Antibody variants against a Chlamydia single-stranded DNA-binding protein

A tryptophan in a loop was the landmark of our site, among strands rich in charged and polar side chains. The target was the SSB domain of the single-stranded DNA-binding protein from Chlamydia muridarum, and the binder was an antibody Fv.

The target: MLFGYLVGFLAADPEERMTSGGKRVVVLRLGVKSRVGSKDETVWCRCNIWNNRYDKMIPYLKKGSSVIVAGELSVESYMGRDGSPQASISVSVDTLKFNS

The starting antibody: VH: EVQLVESGGGLVQPGGSLRLSCAASGFTIGNYDINWVRQAPGKGLEWVGEILDGDLSGTTHYAESVKGRFTISRDDSKNSLYLQMNSLKTEDTAVYYCARDEYTSVGGKPFLLGYDPWGQGTTVTVSS VL: DIVMTQTPLSLSVTPGQPASISCKSSQSLDDSSGRKKLNWVLQKPGQSPQRLIYEASNRSSGVPDRFSGSGSGTDFTLKISRVEAEDVGVYYCMQVISQGTFGQGTKLEIK

Backbone model:
């Protein structure tokens, strides 16, 4: 299991979706500052909340909200809009907290 | 033109295994939620399971009747998904369809409109 | 789970006459946005299913206007104003508010 603890900010308001299987998911687009190399970079992570434990917190989340996310990580590859290979980080959220 | 084509059906004995394929054309399969739906002879349609798009890491969910026996997977390089069926029972005899979720967006919120397209189906017969 | 009940289960119609199919759900299919999460699906003989009506009353592309859907909450109806020979098949209602489930189907035949 690859488990991560991420501190960052939301790039957009939370998105909610209901699947054909009747599962509700809330998706957070999280920007994480990274000190890799000689530059400050933002690593973009997609955080998926499958349970309802944070339902009362989600209405207070908006673009720019600072949060702490912990959960299982996965890395996915895809083709970028310019045809280049890209990688993205996804998190199945176990813990969500405000980073006040 | 968007299209789904199932294959891999056949005759198998109870307790056996079979793998079905669903090939997509006209769209990238990893950008959509895809479902398996089956129809037993003379019966109605039954949802079997789903594999979610790449934004949701290809998460899978299953109907209770097949959970633990069936596994859905996706191979983006072949623009295809698979239904691995293990420990088959006679009640698994059916025509198996893959079907793509269709969504519309209102105010940035997605709403499911049902399945489009459906594949043409592949027949699985579980018989001794 | 939501139970979907169709009536009748079989329907034999003289060409040119109207047909009506009822679908009842065990729970309301109105979502929190007021959308009616009920579809009608047709499976013609030897063919795969195809969506006819979405969100209770909207026809899918290419569906003739002799098909109309209505209803809300737990009670829904599909009407065919004038049945044609090409309309034979099995009609399913399908809820999409949760895990998608289908009615038992209504077989439409020509007399």
């Amino acid at each position: 299991m690859l488990f991560g603890y991420l501190v960052g900010f939301l790039a957009a308001d939370p998105e909610e979706r209901m699947t054909s299987g009747g599962k509700r998911v809330v998706v957070l687009r999280l920007g994480v500052k990274s000190r890799v190399g000689s530059k400050d970079e933002t690593v973009w992570c997609r955080c998926n909340i499958w349970n309802n434990r944070y339902d009362k917190m989600i209405p207070y989340l908006k673009k720019g909200s600072s949060v702490i996310v912990a959960g299982e990580l996965s890395v996915e590859s895809y083709m970028g809009r310019d045809g280049s290979p890209q990688a993205s980080i996804s998190v199945s959220v176990d813990t969500l907290k405000f980073n006040s | 033109e968007v299209q789904l084509v199932e294959s891999g059906g056949g005759l198998v004995q109870p307790g056996g295994s079979l793998r079905l394929s669903c090939a997509a054309s006209g769209f990238t399969i990893g950008n959509y939620d895809i479902n398996w739906v089956r129809q037993a002879p003379g019966k109605g349609l039954e949802w079997v399971g789903e594999i979610l798009d790449g934004d949701l890491s290809g998460t899978t969910h299953y109907a209770e009747s097949v959970k633990g026996r069936f596994t859905i997977s996706r191979d983006d390089s072949k623009n295809s998904l698979y239904l691995q069926m293990n420990s088959l029972k006679t009640e698994d005899t059916a025509v198996y369809y893959c079907a793509r979720d269709e969504y519309t967006s209102v105010g940035g919120k997605p709403f499911l409109l049902g399945y489009d397209p459906w594949g043409q189906g592949t027949t699985v017969t579980v018989s001794s | 789970d939501i139970v979907m009940t169709q009536t009748p289960l079989s329907l034999s119609v003289t060409p040119g006459q109207p047909a009506s199919i009822s679908c009842k759900s065990s729970q309301s299919l109105d979502d929190s946005s007021g959308r009616k999460k009920l579809n009608w699906v047709l499976q013609k003989p030897g063919q795969s299913p195809q969506r006819l009506i979405y969100e209770a009353s909207n026809r899918s592309s290419g569906v003739p206007d002799r098909f109309s859907g209505s209803g809300s909450g737990t009670d829904f109806t599909l009407k065919i104003s004038r049945v044609e020979a090409e309309d034979v098949g099995v009609y399913y209602c399908m809820q999409v508010i949760s895990q998608g489930t289908f009615g038992q189907g209504t077989k439409l035949e020509i007399k």

Structures and binding outcomes alike were estimated by computation, never measured. Residues were numbered sequentially along each chain, and every round was compared with the baseline, the best design up to that point.

Round 1. Bearing heavy-chain G108T and light-chain S98G, the antibody was predicted to bind less strongly. These swaps lay in CDR-H3 and CDR-L3. Neither the start nor the variant could be placed reliably on the target, so contacts offered no explanation.

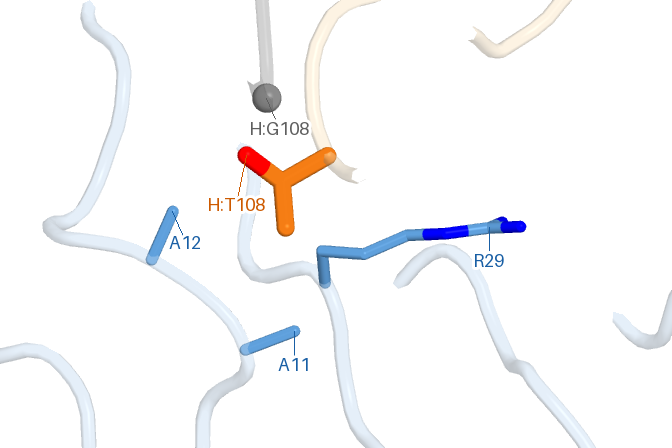
Heavy-chain G108T, with the old binder overlaid on the new pose: old side chain gray, new one orange, and target A11, A12 and R29 blue. Dashes in these pictures mark polar contacts in a single prediction; the text counts only contacts that most of the models share.

Round 2. Heavy-chain L56W in CDR-H2 with light-chain Q99L in CDR-L3: a worse binder, by prediction. The pose stayed uncertain, and neither swap could be blamed alone.

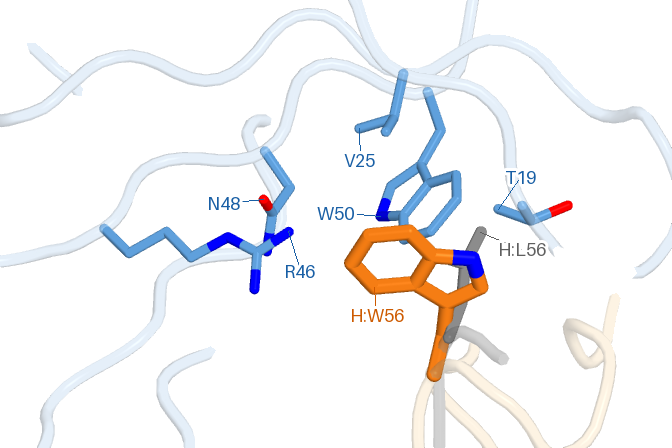
Heavy-chain L56W, old binder overlaid on the new pose, with target V25, N48 and W50.

Round 3. If heavy-chain D33E was made, the antibody was expected to bind worse. This CDR-H1 swap kept the charge and added one carbon, but there was still no dependable pose to interpret.

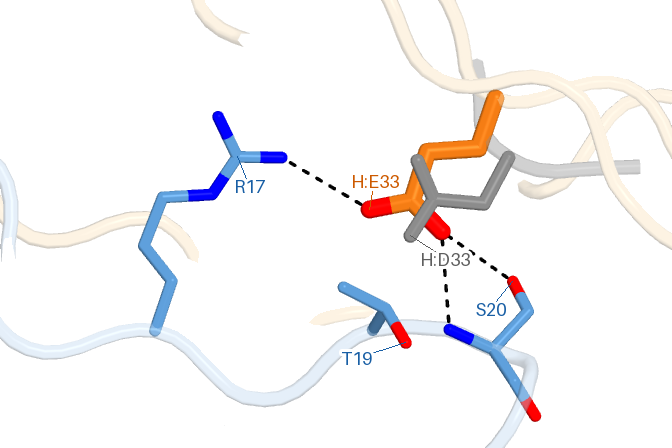
Heavy-chain D33E with target R17, T19 and S20.

Round 4. Engineered into the baseline, heavy-chain D55K loosened predicted binding. Reversing this CDR-H2 charge left the pose unresolved, and the start remained our baseline.

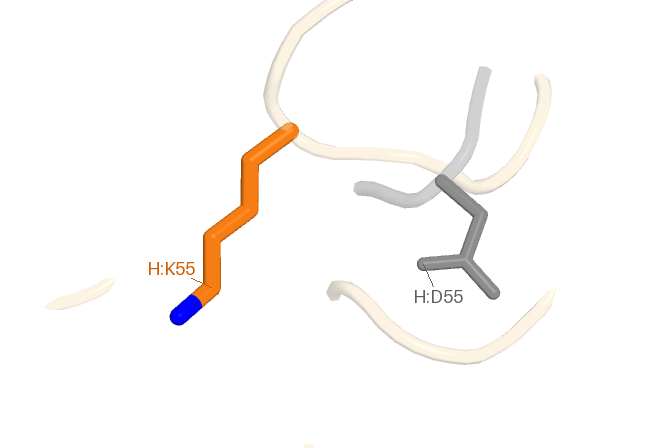
Heavy-chain D55K, old binder overlaid on the new pose, with no target residue near enough to draw.

Round 5. The heavy-chain G54R variant was compared with the baseline, and its computed binding was judged better. Now a credible pose appeared, with the CDR-H2 arginine lying against target E76, Y78 and S88. A long, positive side chain plausibly suited an acid and an aromatic ring that glycine could not reach. The swap was carried forward.

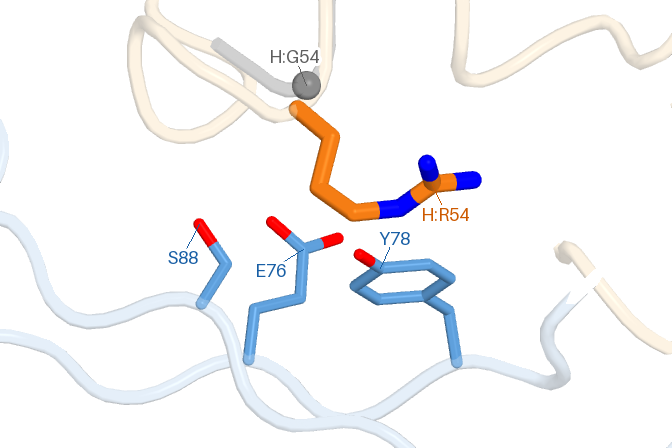
Heavy-chain G54R with target E76, Y78 and S88.

Round 6. With heavy-chain R54N, the antibody was predicted to bind less strongly. Arginine had rested on target E76, Y78 and S88, whereas asparagine left the pose uncertain again. Polarity alone apparently could not replace length or charge, so arginine stayed.

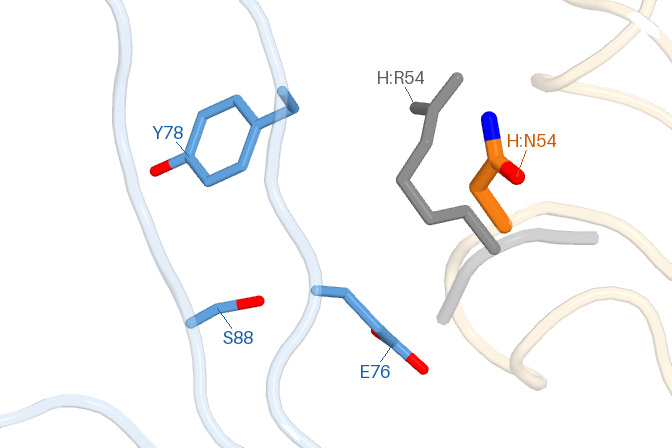
Heavy-chain R54N with target E76, Y78 and S88.

Round 7. Heavy-chain L52Q: a far worse binder in the model. This CDR-H2 leucine had nestled against target T19 and W50, and glutamine gave no trustworthy pose. A polar amide was probably a poor substitute for hydrocarbon beside the tryptophan ring. Leucine was retained.

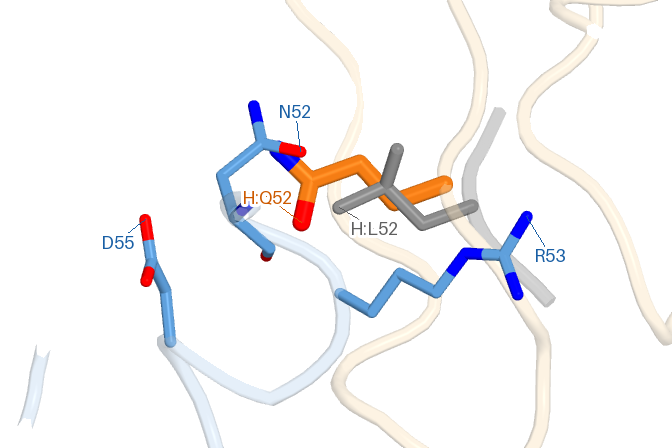
Heavy-chain L52Q, old binder overlaid on the new pose, with target N52, R53 and D55.

Round 8. If heavy-chain Y103L was made, the antibody was expected to bind about equally well. The CDR-H3 tyrosine had hydrogen-bonded to the backbone of target M18, while leucine only grazed target R17. Heavy-chain D33 lost its salt bridge to that arginine, but heavy-chain L112 gained packing against target R17 and T19, perhaps compensating. The baseline stood.

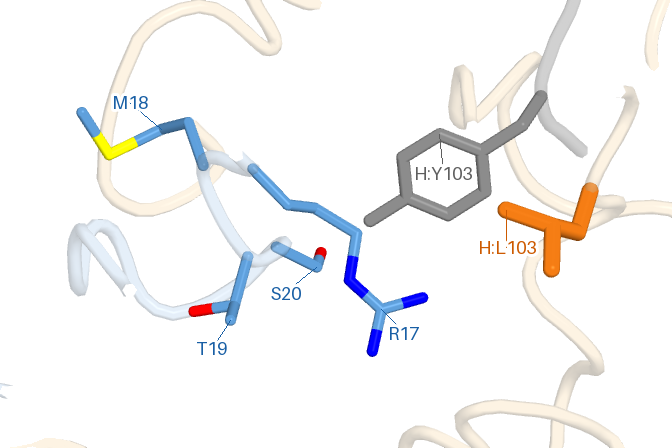
Heavy-chain Y103L with target R17, M18, T19 and S20.

Round 9. Introduced together, heavy-chain D55G and G108N tightened predicted binding. In CDR-H2, glycine gave up the aspartate's packing and salt bridge with target R46 but kept a backbone hydrogen bond to target N48. In CDR-H3, asparagine brushed target D13 as well as E15. These contacts did not explain the gain, and neither swap could claim it alone. Both entered the baseline.

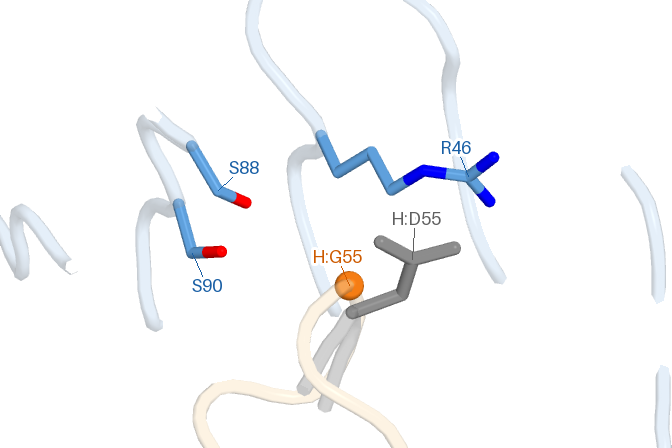
Heavy-chain D55G with target R46, S88 and S90.

Round 10. The heavy-chain P110S variant was set against the baseline, and its modelled binding came out better. The CDR-H3 proline had leaned on target E15 and R17. Serine kept the latter contact and formed a backbone-to-backbone hydrogen bond with target E16, as did heavy-chain N108. Proline has a constrained backbone and no amide hydrogen, so replacing it probably let the loop pair with this strand. Serine was kept.

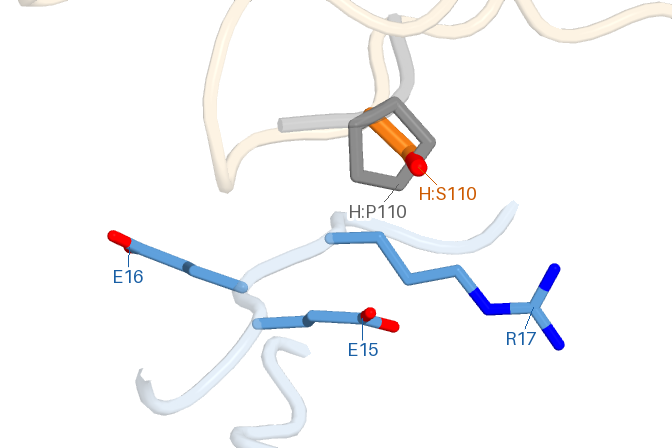
Heavy-chain P110S with target E15, E16 and R17.

Round 11. Carrying heavy-chain E50H and Y103Q, the antibody was predicted to bind less strongly. The CDR-H2 glutamate had hydrogen-bonded to target T19 and the backbone of S20 and G21, whereas histidine merely rested against S20. Glutamine lost the tyrosine's bond to target M18. Since leucine had lost that bond harmlessly, the glutamate seemed the costlier loss, though it was never swapped alone. Neither swap was kept.

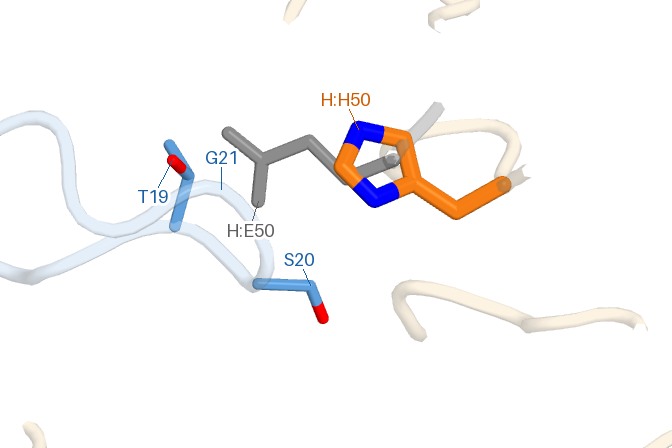
Heavy-chain E50H with target T19, S20 and G21.

Round 12. Heavy-chain Y115F with light-chain I97L: a better binder, as computed. In CDR-H3, phenylalanine settled against target S20, which tyrosine had only skimmed, and heavy-chain W47 also gained packing there. In CDR-L3, leucine kept just a faint contact with target M18. Removing the hydroxyl may have let the target loop sit more snugly, but the swaps were not tested separately. Both went forward.

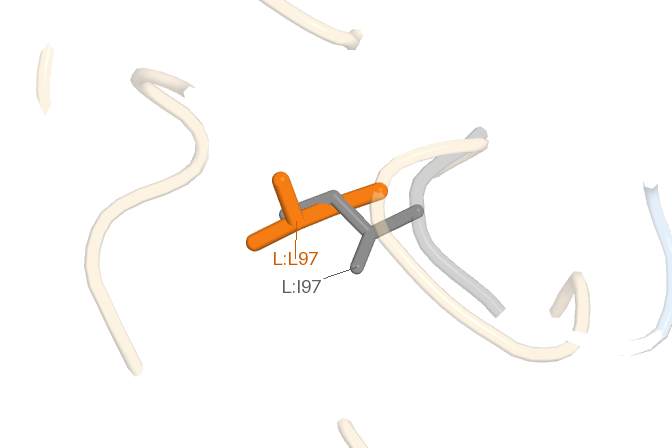
Light-chain I97L, with no target residue near enough to draw.

Round 13. If heavy-chain L56N was made, the antibody was expected to bind far worse. This CDR-H2 leucine had covered target V25, N48 and W50, and asparagine left no reliable pose. As at heavy-chain position 52, an amide seemed ill suited to a largely nonpolar patch. Bulkier tryptophan had also fared worse here, though with a second swap and on an earlier baseline. Leucine stayed.

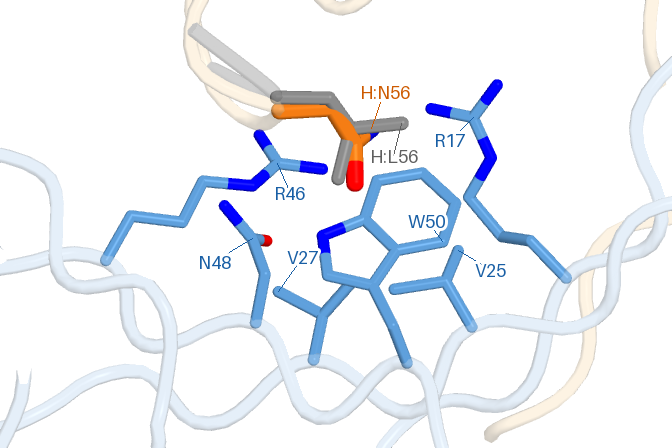
Heavy-chain L56N with target V25, V27, N48 and W50.

Round 14. Built into the baseline, heavy-chain S57G roughly preserved predicted binding. Serine and glycine both made only glancing contact with target N48, S74, E76 and S90, suggesting that this CDR-H2 hydroxyl contributed little. The swap was not adopted.

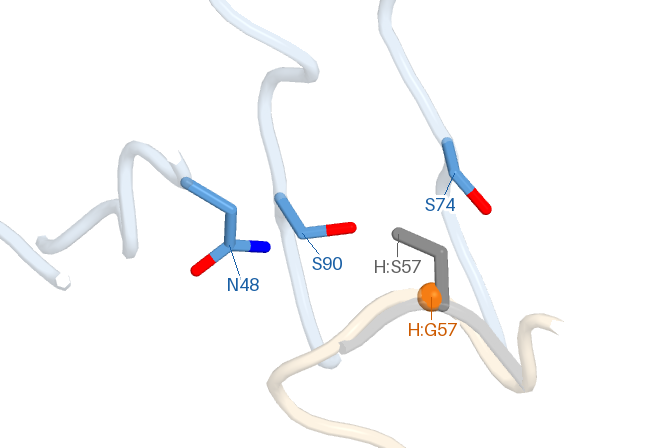
Heavy-chain S57G with target N48, S74 and S90.

Round 15. The light-chain Q99E variant was weighed against the baseline, and its computed binding was judged about equivalent. Both side chains lay against target G21, so shape perhaps mattered more than charge at this CDR-L3 position. Glutamine remained.

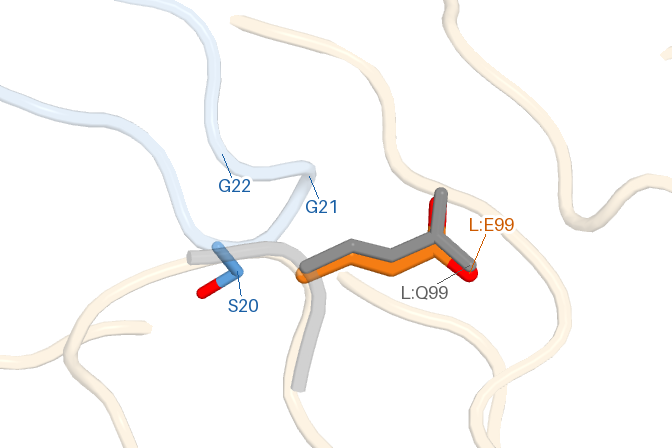
Light-chain Q99E with target S20, G21 and G22.

Round 16. Bearing heavy-chain R54K and S57K, the antibody was predicted to bind with much the same strength. Heavy-chain K54 scarcely reached target E76 and gave up the arginine's packing. Heavy-chain K57, however, formed a salt bridge with target E76, hydrogen-bonded to S74 and pressed against S90. One lysine may have made up for the other, so this did not show that arginine was dispensable. The baseline held.

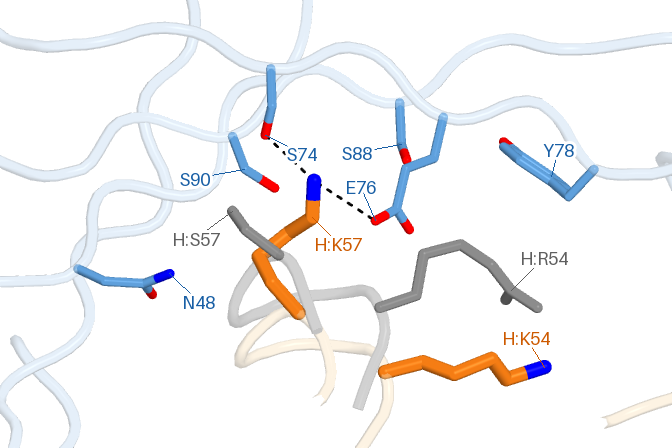
Heavy-chain R54K and S57K with target S74, E76, Y78, S88 and S90.

Round 17. Heavy-chain D53E with G55K: little change in predicted binding. The longer CDR-H2 acid kept the salt bridge to target R17. Lysine lost the glycine's backbone bonds to target N48 and S90 and lay against target R46, a like charge. New hydrogen bonds, from heavy-chain S57 to target S74 and heavy-chain Y103 to target R17, may have offset those costs. Neither swap was taken up.

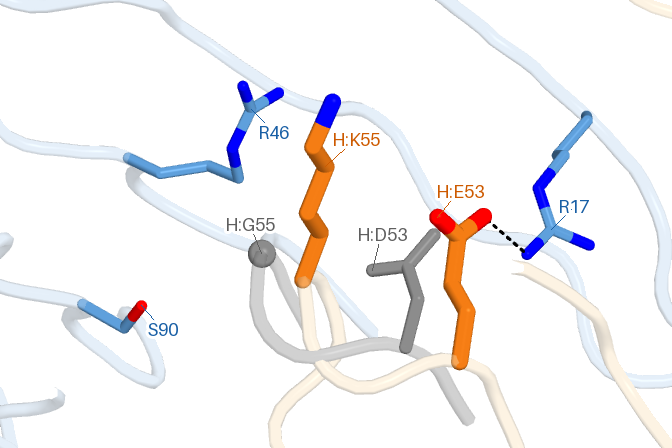
Heavy-chain D53E and G55K with target R17, R46 and S90.

Round 18. If heavy-chain G55N was made, the antibody was expected to bind about as well. Asparagine kept the backbone bonds to target N48 and S90, adding packing against R46 and a hydrogen bond to S88. The extra contacts brought no clear benefit, perhaps because a polar group must shed water to make them. Glycine stayed.

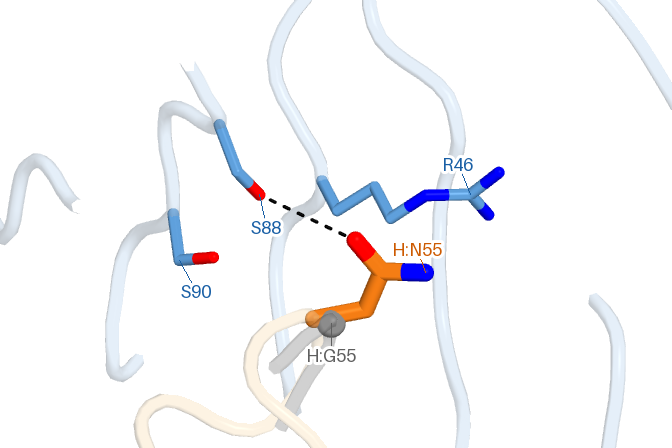
Heavy-chain G55N with target R46, S88 and S90.

The best design overall was therefore the one from round 12, carrying heavy-chain G54R, D55G, G108N, P110S and Y115F, plus light-chain I97L. Its modelled interface was confident, and its predicted binding was far better than that of the start.

Its sequence: VH: EVQLVESGGGLVQPGGSLRLSCAASGFTIGNYDINWVRQAPGKGLEWVGEILDRGLSGTTHYAESVKGRFTISRDDSKNSLYLQMNSLKTEDTAVYYCARDEYTSVGNKSFLLGFDPWGQGTTVTVSS VL: DIVMTQTPLSLSVTPGQPASISCKSSQSLDDSSGRKKLNWVLQKPGQSPQRLIYEASNRSSGVPDRFSGSGSGTDFTLKISRVEAEDVGVYYCMQVLSQGTFGQGTKLEIK

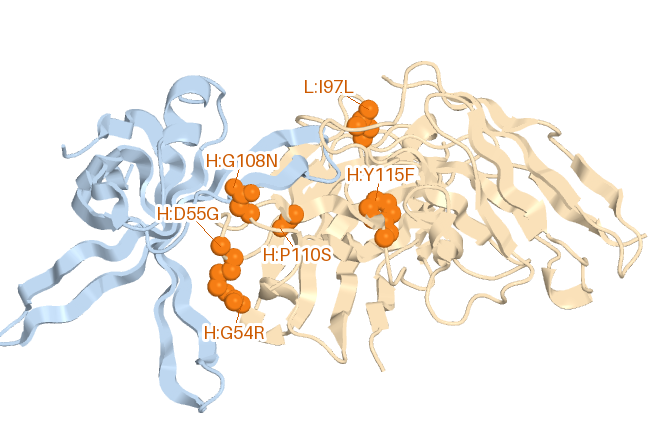
The whole final complex, target pale blue and binder pale orange, with side chains that differ from the start as orange spheres.

So what did this target want? In CDR-H2, the predictions favored nonpolar heavy-chain L52 and L56 against target W50, and the long, positive heavy-chain R54 beside target E76 and Y78. In CDR-H3, they favored serine over proline at heavy-chain position 110, where the backbone paired with target E16.

With less direct evidence, they favored enclosing the target's S20 loop with hydrogen bonds from the acidic heavy-chain E50 and packing from the aromatic heavy-chain W47 and F115. Two more heavy-chain acids, D33 and D53, met target R17. Heavy-chain positions 55, 57 and 103 and light-chain position 99 tolerated some variety. The predictions argued against a short side chain at heavy-chain position 54 and, most strongly, against polar amides in place of the two leucines beside the target's tryptophan.